# A minibinder against a limonene-1,2-epoxide hydrolase domain

The target is a limonene-1,2-epoxide hydrolase domain-containing protein from Mycobacteriaceae.

Target sequence: MAFLEDRMSGGHPSNVHPRVELVKDAFATMAALDLDGYLKFFSDDVEHVLAPLPKITGKKSLRPALARGFRACVSGLTVSPLSVVQQGDSVISDRVDIAKLGPLWVRFRIKATMKFVDDKVVFWRDSIDYLSLIGWSLRGVVGILIPSLRPQPPATG

Starting minibinder: MKRKRTIRELADELIPKMPRYLNDFANGASSKKREREKKEILELAYELLVYDDDEDDDEDEDEEEEEDELVVFIIFFLLFFLAALDELSS

Co-folded model of the target and the binder:
Amino acid sequence: MAFLEDRMSGGHPSNVHPRVELVKDAFATMAALDLDGYLKFFSDDVEHVLAPLPKITGKKSLRPALARGFRACVSGLTVSPLSVVQQGDSVISDRVDIAKLGPLWVRFRIKATMKFVDDKVVFWRDSIDYLSLIGWSLRGVVGILIPSLRPQPPATG
Amino acid sequence: MKRKRTIRELADELIPKMPRYLNDFANGASSKKREREKKEILELAYELLVYDDDEDDDEDEDEEEEEDELVVFIIFFLLFFLAALDELSS
């Protein structure tokens, strides 16, 4: 018995849940810059939050924001999930994204919280570690001047 | 019916509000004034984020690429800017 009933009622963290697999699949579409594939995981009424920016409500409004972001990352994007677990009725992830934005490589440490109705995401919150962002952004500027210091993707595994 | 503002018009309105906010922050503006100014900035950022390219058929490919870069840069800088000021106030 996989203790699914206890985990659903008790909020015990788990990385062996169907919604965890859905989130891992969503990250794969993000890494592939597959906008249509990524959006298929979302309900039409999804709420997307990246504080301090205002909440985006609805897939129709979310699509242009994601499309522009994906186009900006076409020169380089790595999405590296460090953990993806079910916690209560939410999936929690911790990941590192590395993106090339113009001449600058930027590293984002992102904690995400996702909630579902059936098999669709109805809520997605990204929380960026801004201290890491500031530190790695400064290193990225140095990397333009001294290429041997450019940020590297985290090792898989 | 009001005309839909372009990305460049939204950016031109947003960008000057950031040094205004910094100046008022540095001069000890009240929490209420800082929140109002931050809300103004964030409302413009929302309009840039959800700007729907599909309703604009007259842009050429070079302008679209430049506008994508402008929006992404503004949002990235704004996230950095607000996070840095929040750290100074904590």
């Amino acid at each position: 018995m996989a203790f699914l009933e206890d985990r659903m009622s008790g909020g015990h963290p788990s990385n062996v849940h169907p919604r965890v697999e859905l989130v891992k699949d969503a990250f794969a579409t993000m890494a592939a810059l597959d906008l249509d594939g990524y959006l298929k995981f979302f309900s039409d009424d999804v709420e997307h939050v990246l504080a301090p920016l205002p909440k985006i409500t609805g897939k129709k409004s979310l699509r242009p924001a994601l499309a522009r972001g994906f186009r900006a990352c076409v020169s380089g994007l790595t999405v590296s999930p460090l953990s993806v677990v079910q916690q209560g009725d939410s999936v929690i992830s911790d990941r590192v994204d590395i993106a090339k934005l113009g001449p600058l490589w930027v590293r984002f440490r992102i904690k995400a919280t996702m909630k579902f109705v059936d098999d669709k995401v109805v809520f997605w919150r990204d929380s960026i570690d801004y201290l890491s962002l500031i530190g790695w952004s400064l290193r990225g500027v140095v990397g333009i001047l001294i290429p041997s210091l450019r940020p590297q993707p985290p090792a898989t595994g | 019916m009001k005309r839909k503002r372009t990305i460049r018009e939204l950016a031109d309105e947003l960008i000057p509000k950031m040094p205004r906010y910094l100046n008022d922050f540095a001069n000890g503006a009240s929490s209420k004034k800082r929140e109002r100014e931050k809300k103004e900035i964030l409302e413009l950022a929302y309009e840039l984020l959800v700007y729907d390219d599909d309703e604009d058929d007259d842009e050429d490919e070079d302008e679209e690429e430049e506008e994508d870069e402008l929006v992404v840069f503004i949002i990235f800088f704004l996230l950095f800017f607000l996070a840095a000021l929040d750290e100074l106030s904590s």

Every structure and effect described here comes from comparing computed models of the complex, and none is measured.

## V50L/D68E

V50L/D68E is predicted to bind much more weakly than the starting design, which remains the reference. In that design, binder V50 in helix 2 rests against target I56 and S61, while D68 in helix 3 forms salt bridges with target R68 and R71. Both mutations lengthen a side chain, but the variant cannot be placed reliably, so its contacts offer no explanation.

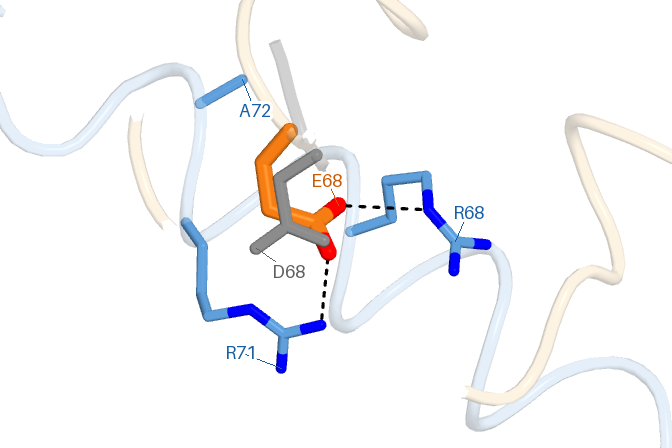
D68E beside target R68, R71 and A72, with the old side chain gray, the new one orange and target residues blue. Each close-up shows one of several predicted models, with close polar atoms joined by dashes; the text goes by what most predictions agree on, which may be fewer bonds.

## E69R/F80M

This variant comes out ahead in the prediction and becomes the reference. Binder E69 has no consistent partner, whereas R69 just reaches target A72. Further along helix 3, M80 keeps the phenylalanine's contact with target I134 and adds L133. Flexible methionine may fit that hydrophobic surface better, though either mutation could supply the gain.

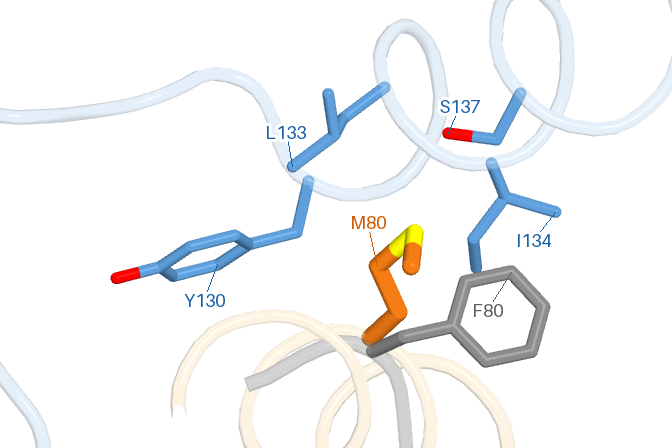
F80M with target Y130, L133, I134 and S137.

## F76V/A84S

Predicted binding is essentially unchanged by F76V/A84S, and the reference stays. Valine still meets target F108, and serine, like alanine, only grazes target I134. A smaller hydrophobic residue seems tolerable at binder position 76, although new salt bridges from binder D53 and E64 to target R71 could mask a cost.

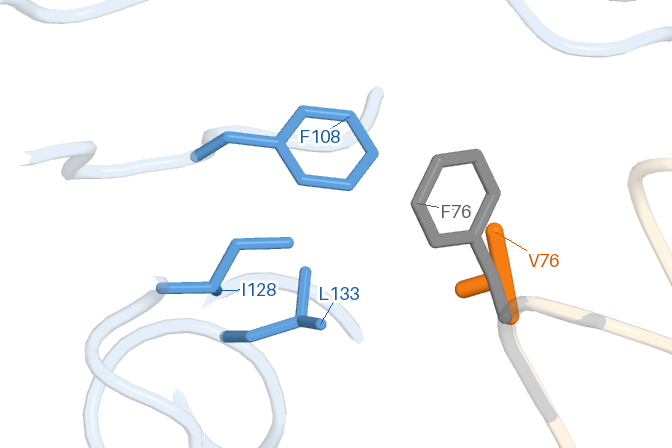
F76V with target F108, I128 and L133.

## L49E/E65Y

With L49E/E65Y the modelled interaction gets far weaker. Binder L49 normally lies against target I56 and A65, while E65 only brushes target V74. No dependable arrangement emerges for the variant. A carboxylate on the leucine's nonpolar patch is a likely problem, but the tyrosine may contribute.

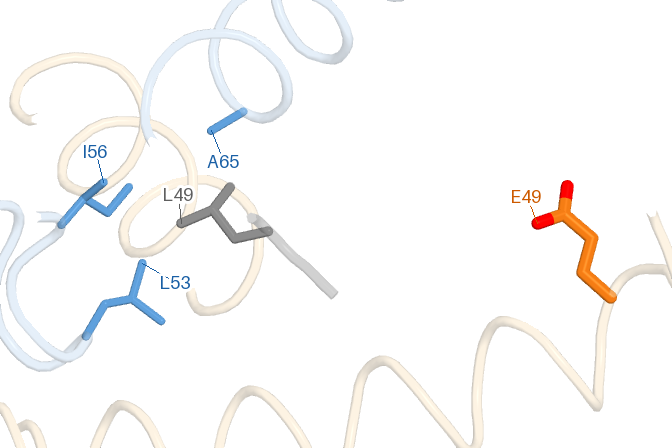
L49E, overlaid on the reference pose, with target L53, I56 and A65.

## A45N/M80F

A45N/M80F is a much poorer predicted binder. Asparagine presses against target L53, which alanine hardly reaches, and the restored phenylalanine trades target L133 for Y130 and L131. Along helix 2, binder L42 loses target P52 and V50 loses target S61. The larger, polar N45 may unsettle this helix, adding to any cost of giving up methionine.

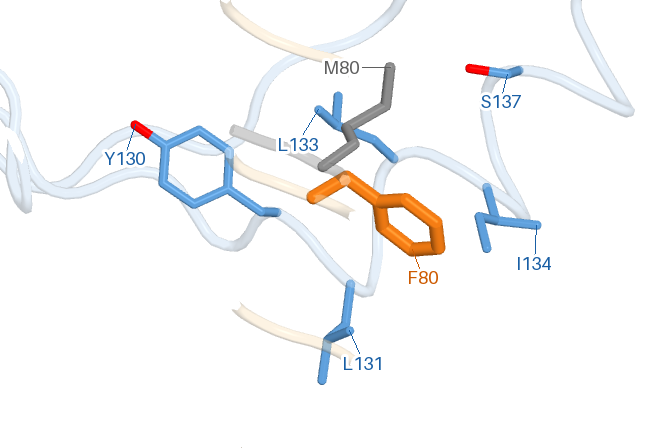
M80F with target Y130, L131, L133, I134 and S137.

## I7T/F76Q

Predicted binding is reduced for I7T/F76Q. Binder position 7, in helix 1, stays at the fringe of target R68. Q76 still meets target F108, but binder L49 and V50 lose target I56 and S61, respectively. Since valine is tolerated at 76, glutamine's polarity is a plausible cause, with I7T also a candidate.

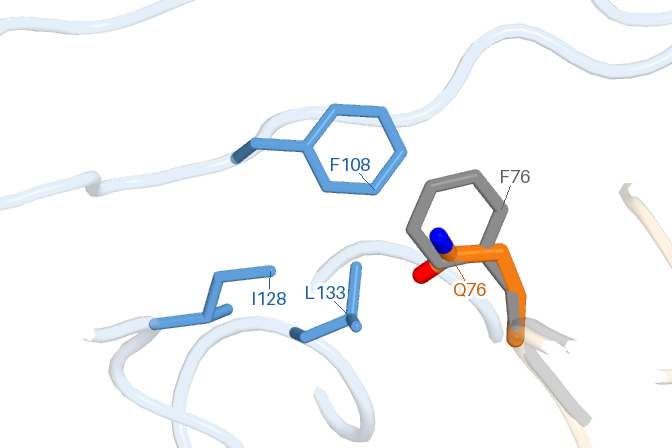
F76Q with target F108, I128 and L133.

## Y51E/M80D

Y51E/M80D falls far behind in the prediction. Binder loop residue 51 keeps its backbone hydrogen bond to target R68. D80 sits against target L133 and I134 as methionine does, but those side chains cannot compensate for a charge, which probably makes the contact costly. The binder also shifts, and its L49 loses target I56.

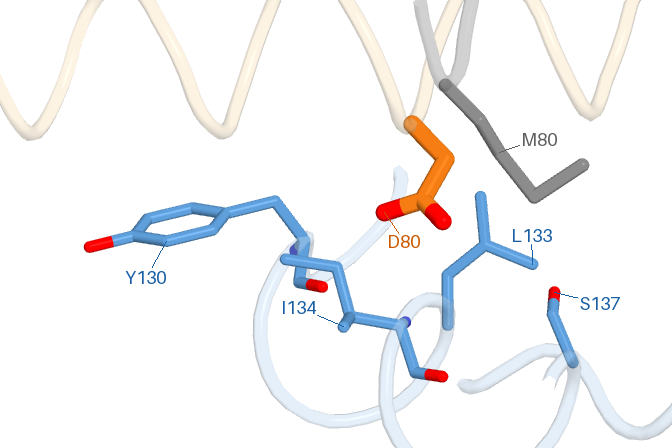
M80D with target Y130, L133, I134 and S137.

## I7E/D68Q

The modelled interaction weakens with I7E/D68Q. Binder E7 gains a salt bridge to target R68. Neutral Q68 can hydrogen-bond to that arginine, but gives up the aspartate's salt bridges to target R68 and R71. A charge supplied from helix 1 apparently cannot replace one positioned to serve both arginines.

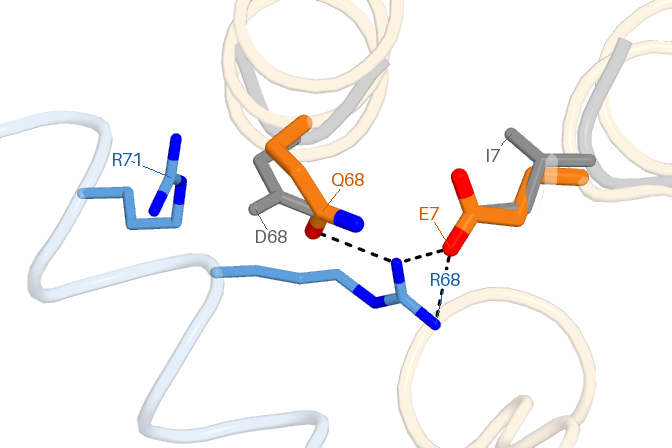
D68Q and I7E with target R68 and R71.

## Y51M/D68I

This variant is predicted to bind more weakly. Binder M51 preserves the backbone hydrogen bond to target R68. I68 still lies against target R68 and R71, but without salt bridges, which again suggests that covering these arginines is no substitute for pairing with their charges.

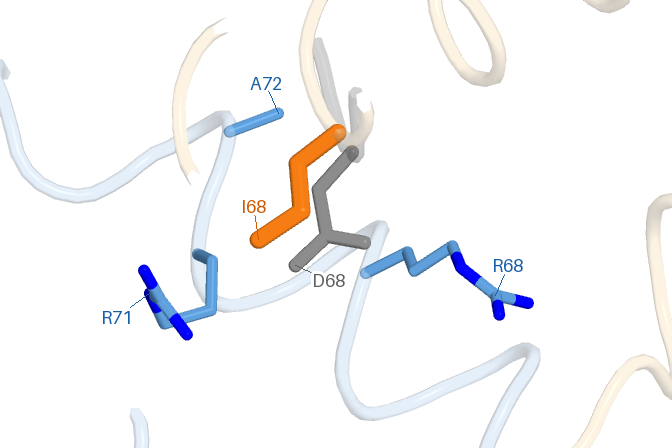
D68I with target R68, R71 and A72.

## I7M/L48A

I7M/L48A is a poorer predicted binder. Both binder positions only skim target R68 in the reference; M7 still does, and A48 makes a backbone hydrogen bond to it. The losses lie elsewhere in helix 2, where binder L42, L49 and V50 part from target L53, I56 and S61, respectively. The original side chains may therefore help indirectly, by positioning that helix.

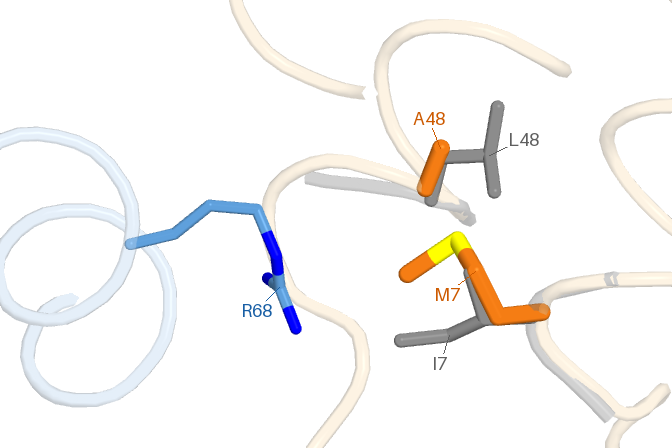
L48A and I7M with target R68.

## Y46W/D68E

Predicted binding drops sharply with Y46W/D68E. Binder W46 keeps the tyrosine's contacts with target P54 and I56 and adds hydrogen bonds to the backbone of target P54 and K55. E68 retains the salt bridges but fits less closely against the arginines, and binder L49 and V50 lose contacts. Either larger side chain could disturb the fit, though these changes hardly explain so large a drop.

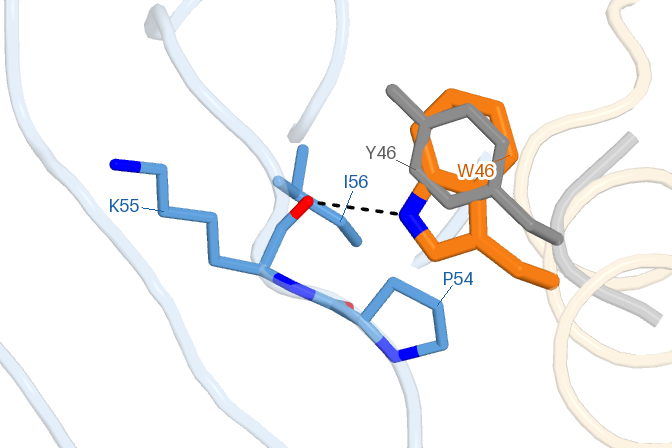
Y46W with target P54, K55 and I56.

## A45D/L49E

A45D/L49E is predicted to bind far more weakly. It puts acids where binder A45 approaches target L53 and binder L49 covers target I56 and A65. The model finds no convincing placement, as with the earlier L49E variant, which strengthens the inference that position 49 needs to be hydrophobic.

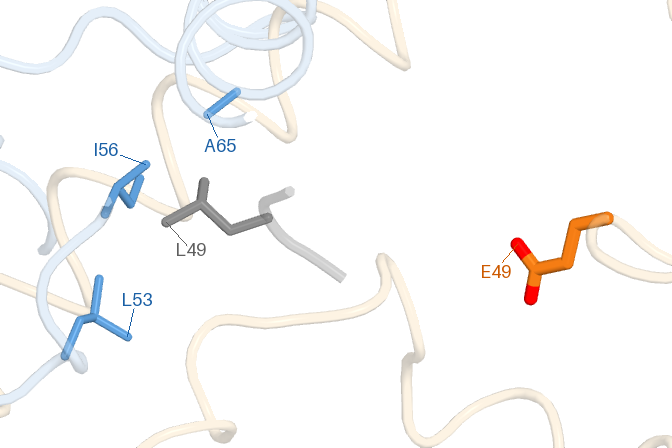
L49E, superimposed on the reference pose, with target L53, I56 and A65.

## V50M/D68E

Here the modelled interaction is much weaker. Binder M50 keeps valine's partners, target I56 and S61, but E68 loses the salt bridge to target R71, and binder L42 and L49 lose target L53 and I56. Every variant containing D68E so far has fared very poorly. The extra methylene may misplace the carboxylate, although another enlarged side chain always accompanies it.

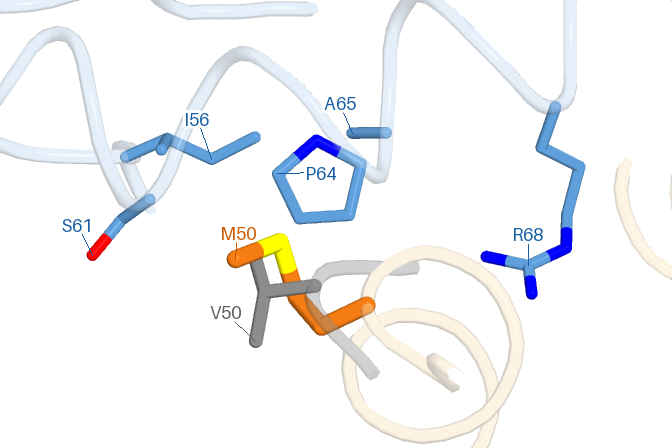
V50M with target I56, S61, P64, A65 and R68.

## L48F/V72A

L48F/V72A comes out behind in the prediction. Binder F48, like leucine, makes only glancing contact with target R68. Binder V72 nestles against target R68 and A72, whereas alanine loses the arginine and scarcely reaches A72, probably leaving a gap. Helix 2 contacts also rearrange, so F48 may share the cost.

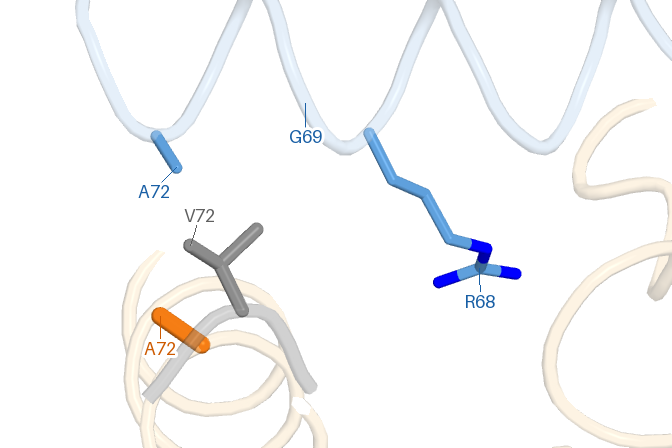
V72A with target R68, G69 and A72.

## E40Q/E65I

Predicted binding is improved by E40Q/E65I, which becomes the reference. Binder position 40 has no lasting target contact with either residue. I65 settles against target V74, which glutamate only brushes, and binder R69 now hydrogen-bonds to the backbone of target A72. Matching a hydrophobic side chain to valine is the likelier explanation, though E40Q is not tested separately.

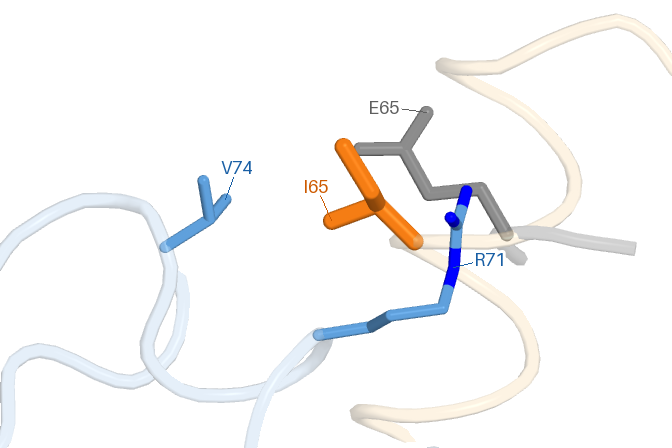
E65I with target R71 and V74.

## L42A/V72L

This variant is a far poorer predicted binder. Shortening binder L42 keeps target L53 but gives up P52. Binder L72 keeps target A72 but loses R68, despite being larger than valine, so shape may matter as well as size. Each mutation removes a contact, and their costs cannot be separated.

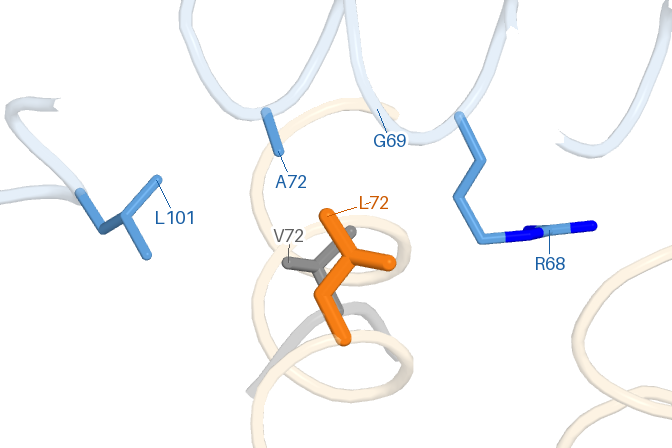
V72L with target R68, G69, A72 and L101.

## R69E/A84T

The modelled interaction gets weaker with R69E/A84T. In the reference, binder R69 lies against target A72 and G102 and hydrogen-bonds to target S75 and the A72 backbone. Glutamate, shorter and unable to donate hydrogen bonds, keeps none of this, and binder I65 also loses target V74. T84 remains marginal to target I134, so the arginine's removal is the likelier cause.

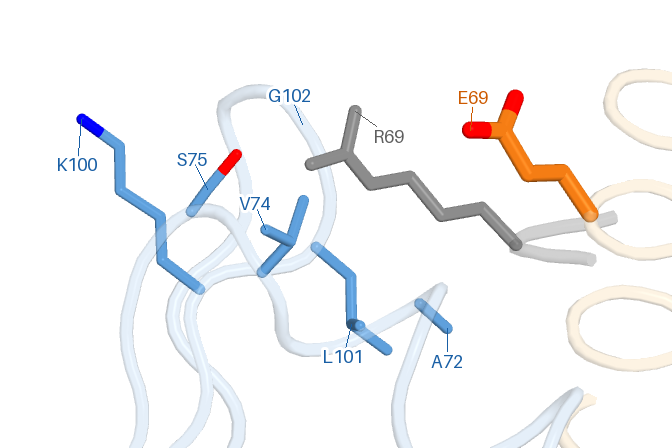
R69E with target A72, V74, S75, K100, L101 and G102.

## V72I/L78A

V72I/L78A is predicted to bind more tightly and becomes the reference. Binder I72 keeps target R68 and A72, while position 78 has no regular target partner before or after. Binder Y46 gains a hydrogen bond to the backbone of target K55, and F76 reaches target Y130. Isoleucine retains valine's β-branch, unlike alanine or leucine, and may fill the space better, but L78A could also help.

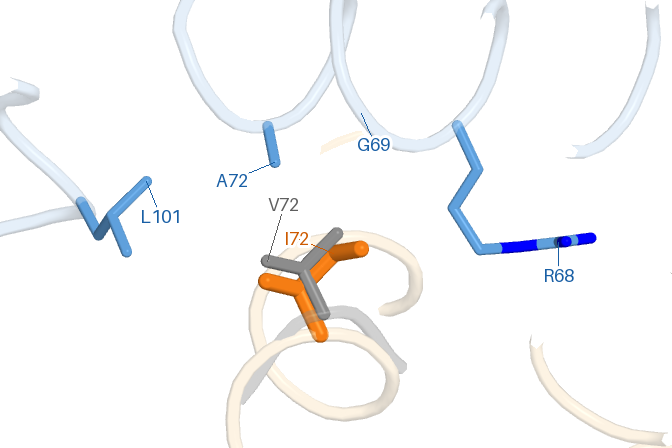
V72I with target R68, G69, A72 and L101.

## What this target wants from a binder

The best design carries E40Q/E65I/E69R/V72I/L78A/F80M and is predicted to bind much more tightly than the starting design, with a confidently modelled interface.

Final sequence: MKRKRTIRELADELIPKMPRYLNDFANGASSKKREREKKQILELAYELLVYDDDEDDDEDEDEEIEEDRLVIFIIFFALMFLAALDELSS

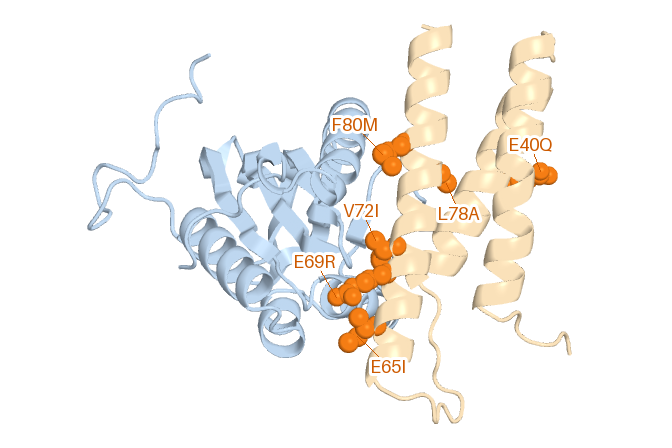
The whole final complex, with the target pale blue, the binder pale orange and side chains that differ from the start as orange spheres.

With mutations tested only in pairs, each preference is an inference. On binder helix 2, the predictions favor keeping L42, Y46, L49 and V50 against the largely nonpolar surface of target L53, P54, I56 and A65, with a small alanine at 45.

On helix 3, they favor aspartate at 68 to pair with target R68 and R71, isoleucine at 65 against target V74, and arginine at 69 to hydrogen-bond with target A72 and S75. Position 72 suits a β-branched hydrophobic residue, preferably isoleucine. Further along, the favored face is hydrophobic: phenylalanine or valine at 76 against target F108, L79 against target P52, L53 and Y130, and methionine at 80 against target L133 and I134.

The predictions argue against acids at binder positions 49, 69 and 80, polar residues at 45 and 76, and lengthening or neutralizing D68. Variants that shrink L42 or enlarge Y46 or V50 also fare poorly, even when the new side chain keeps or adds contacts.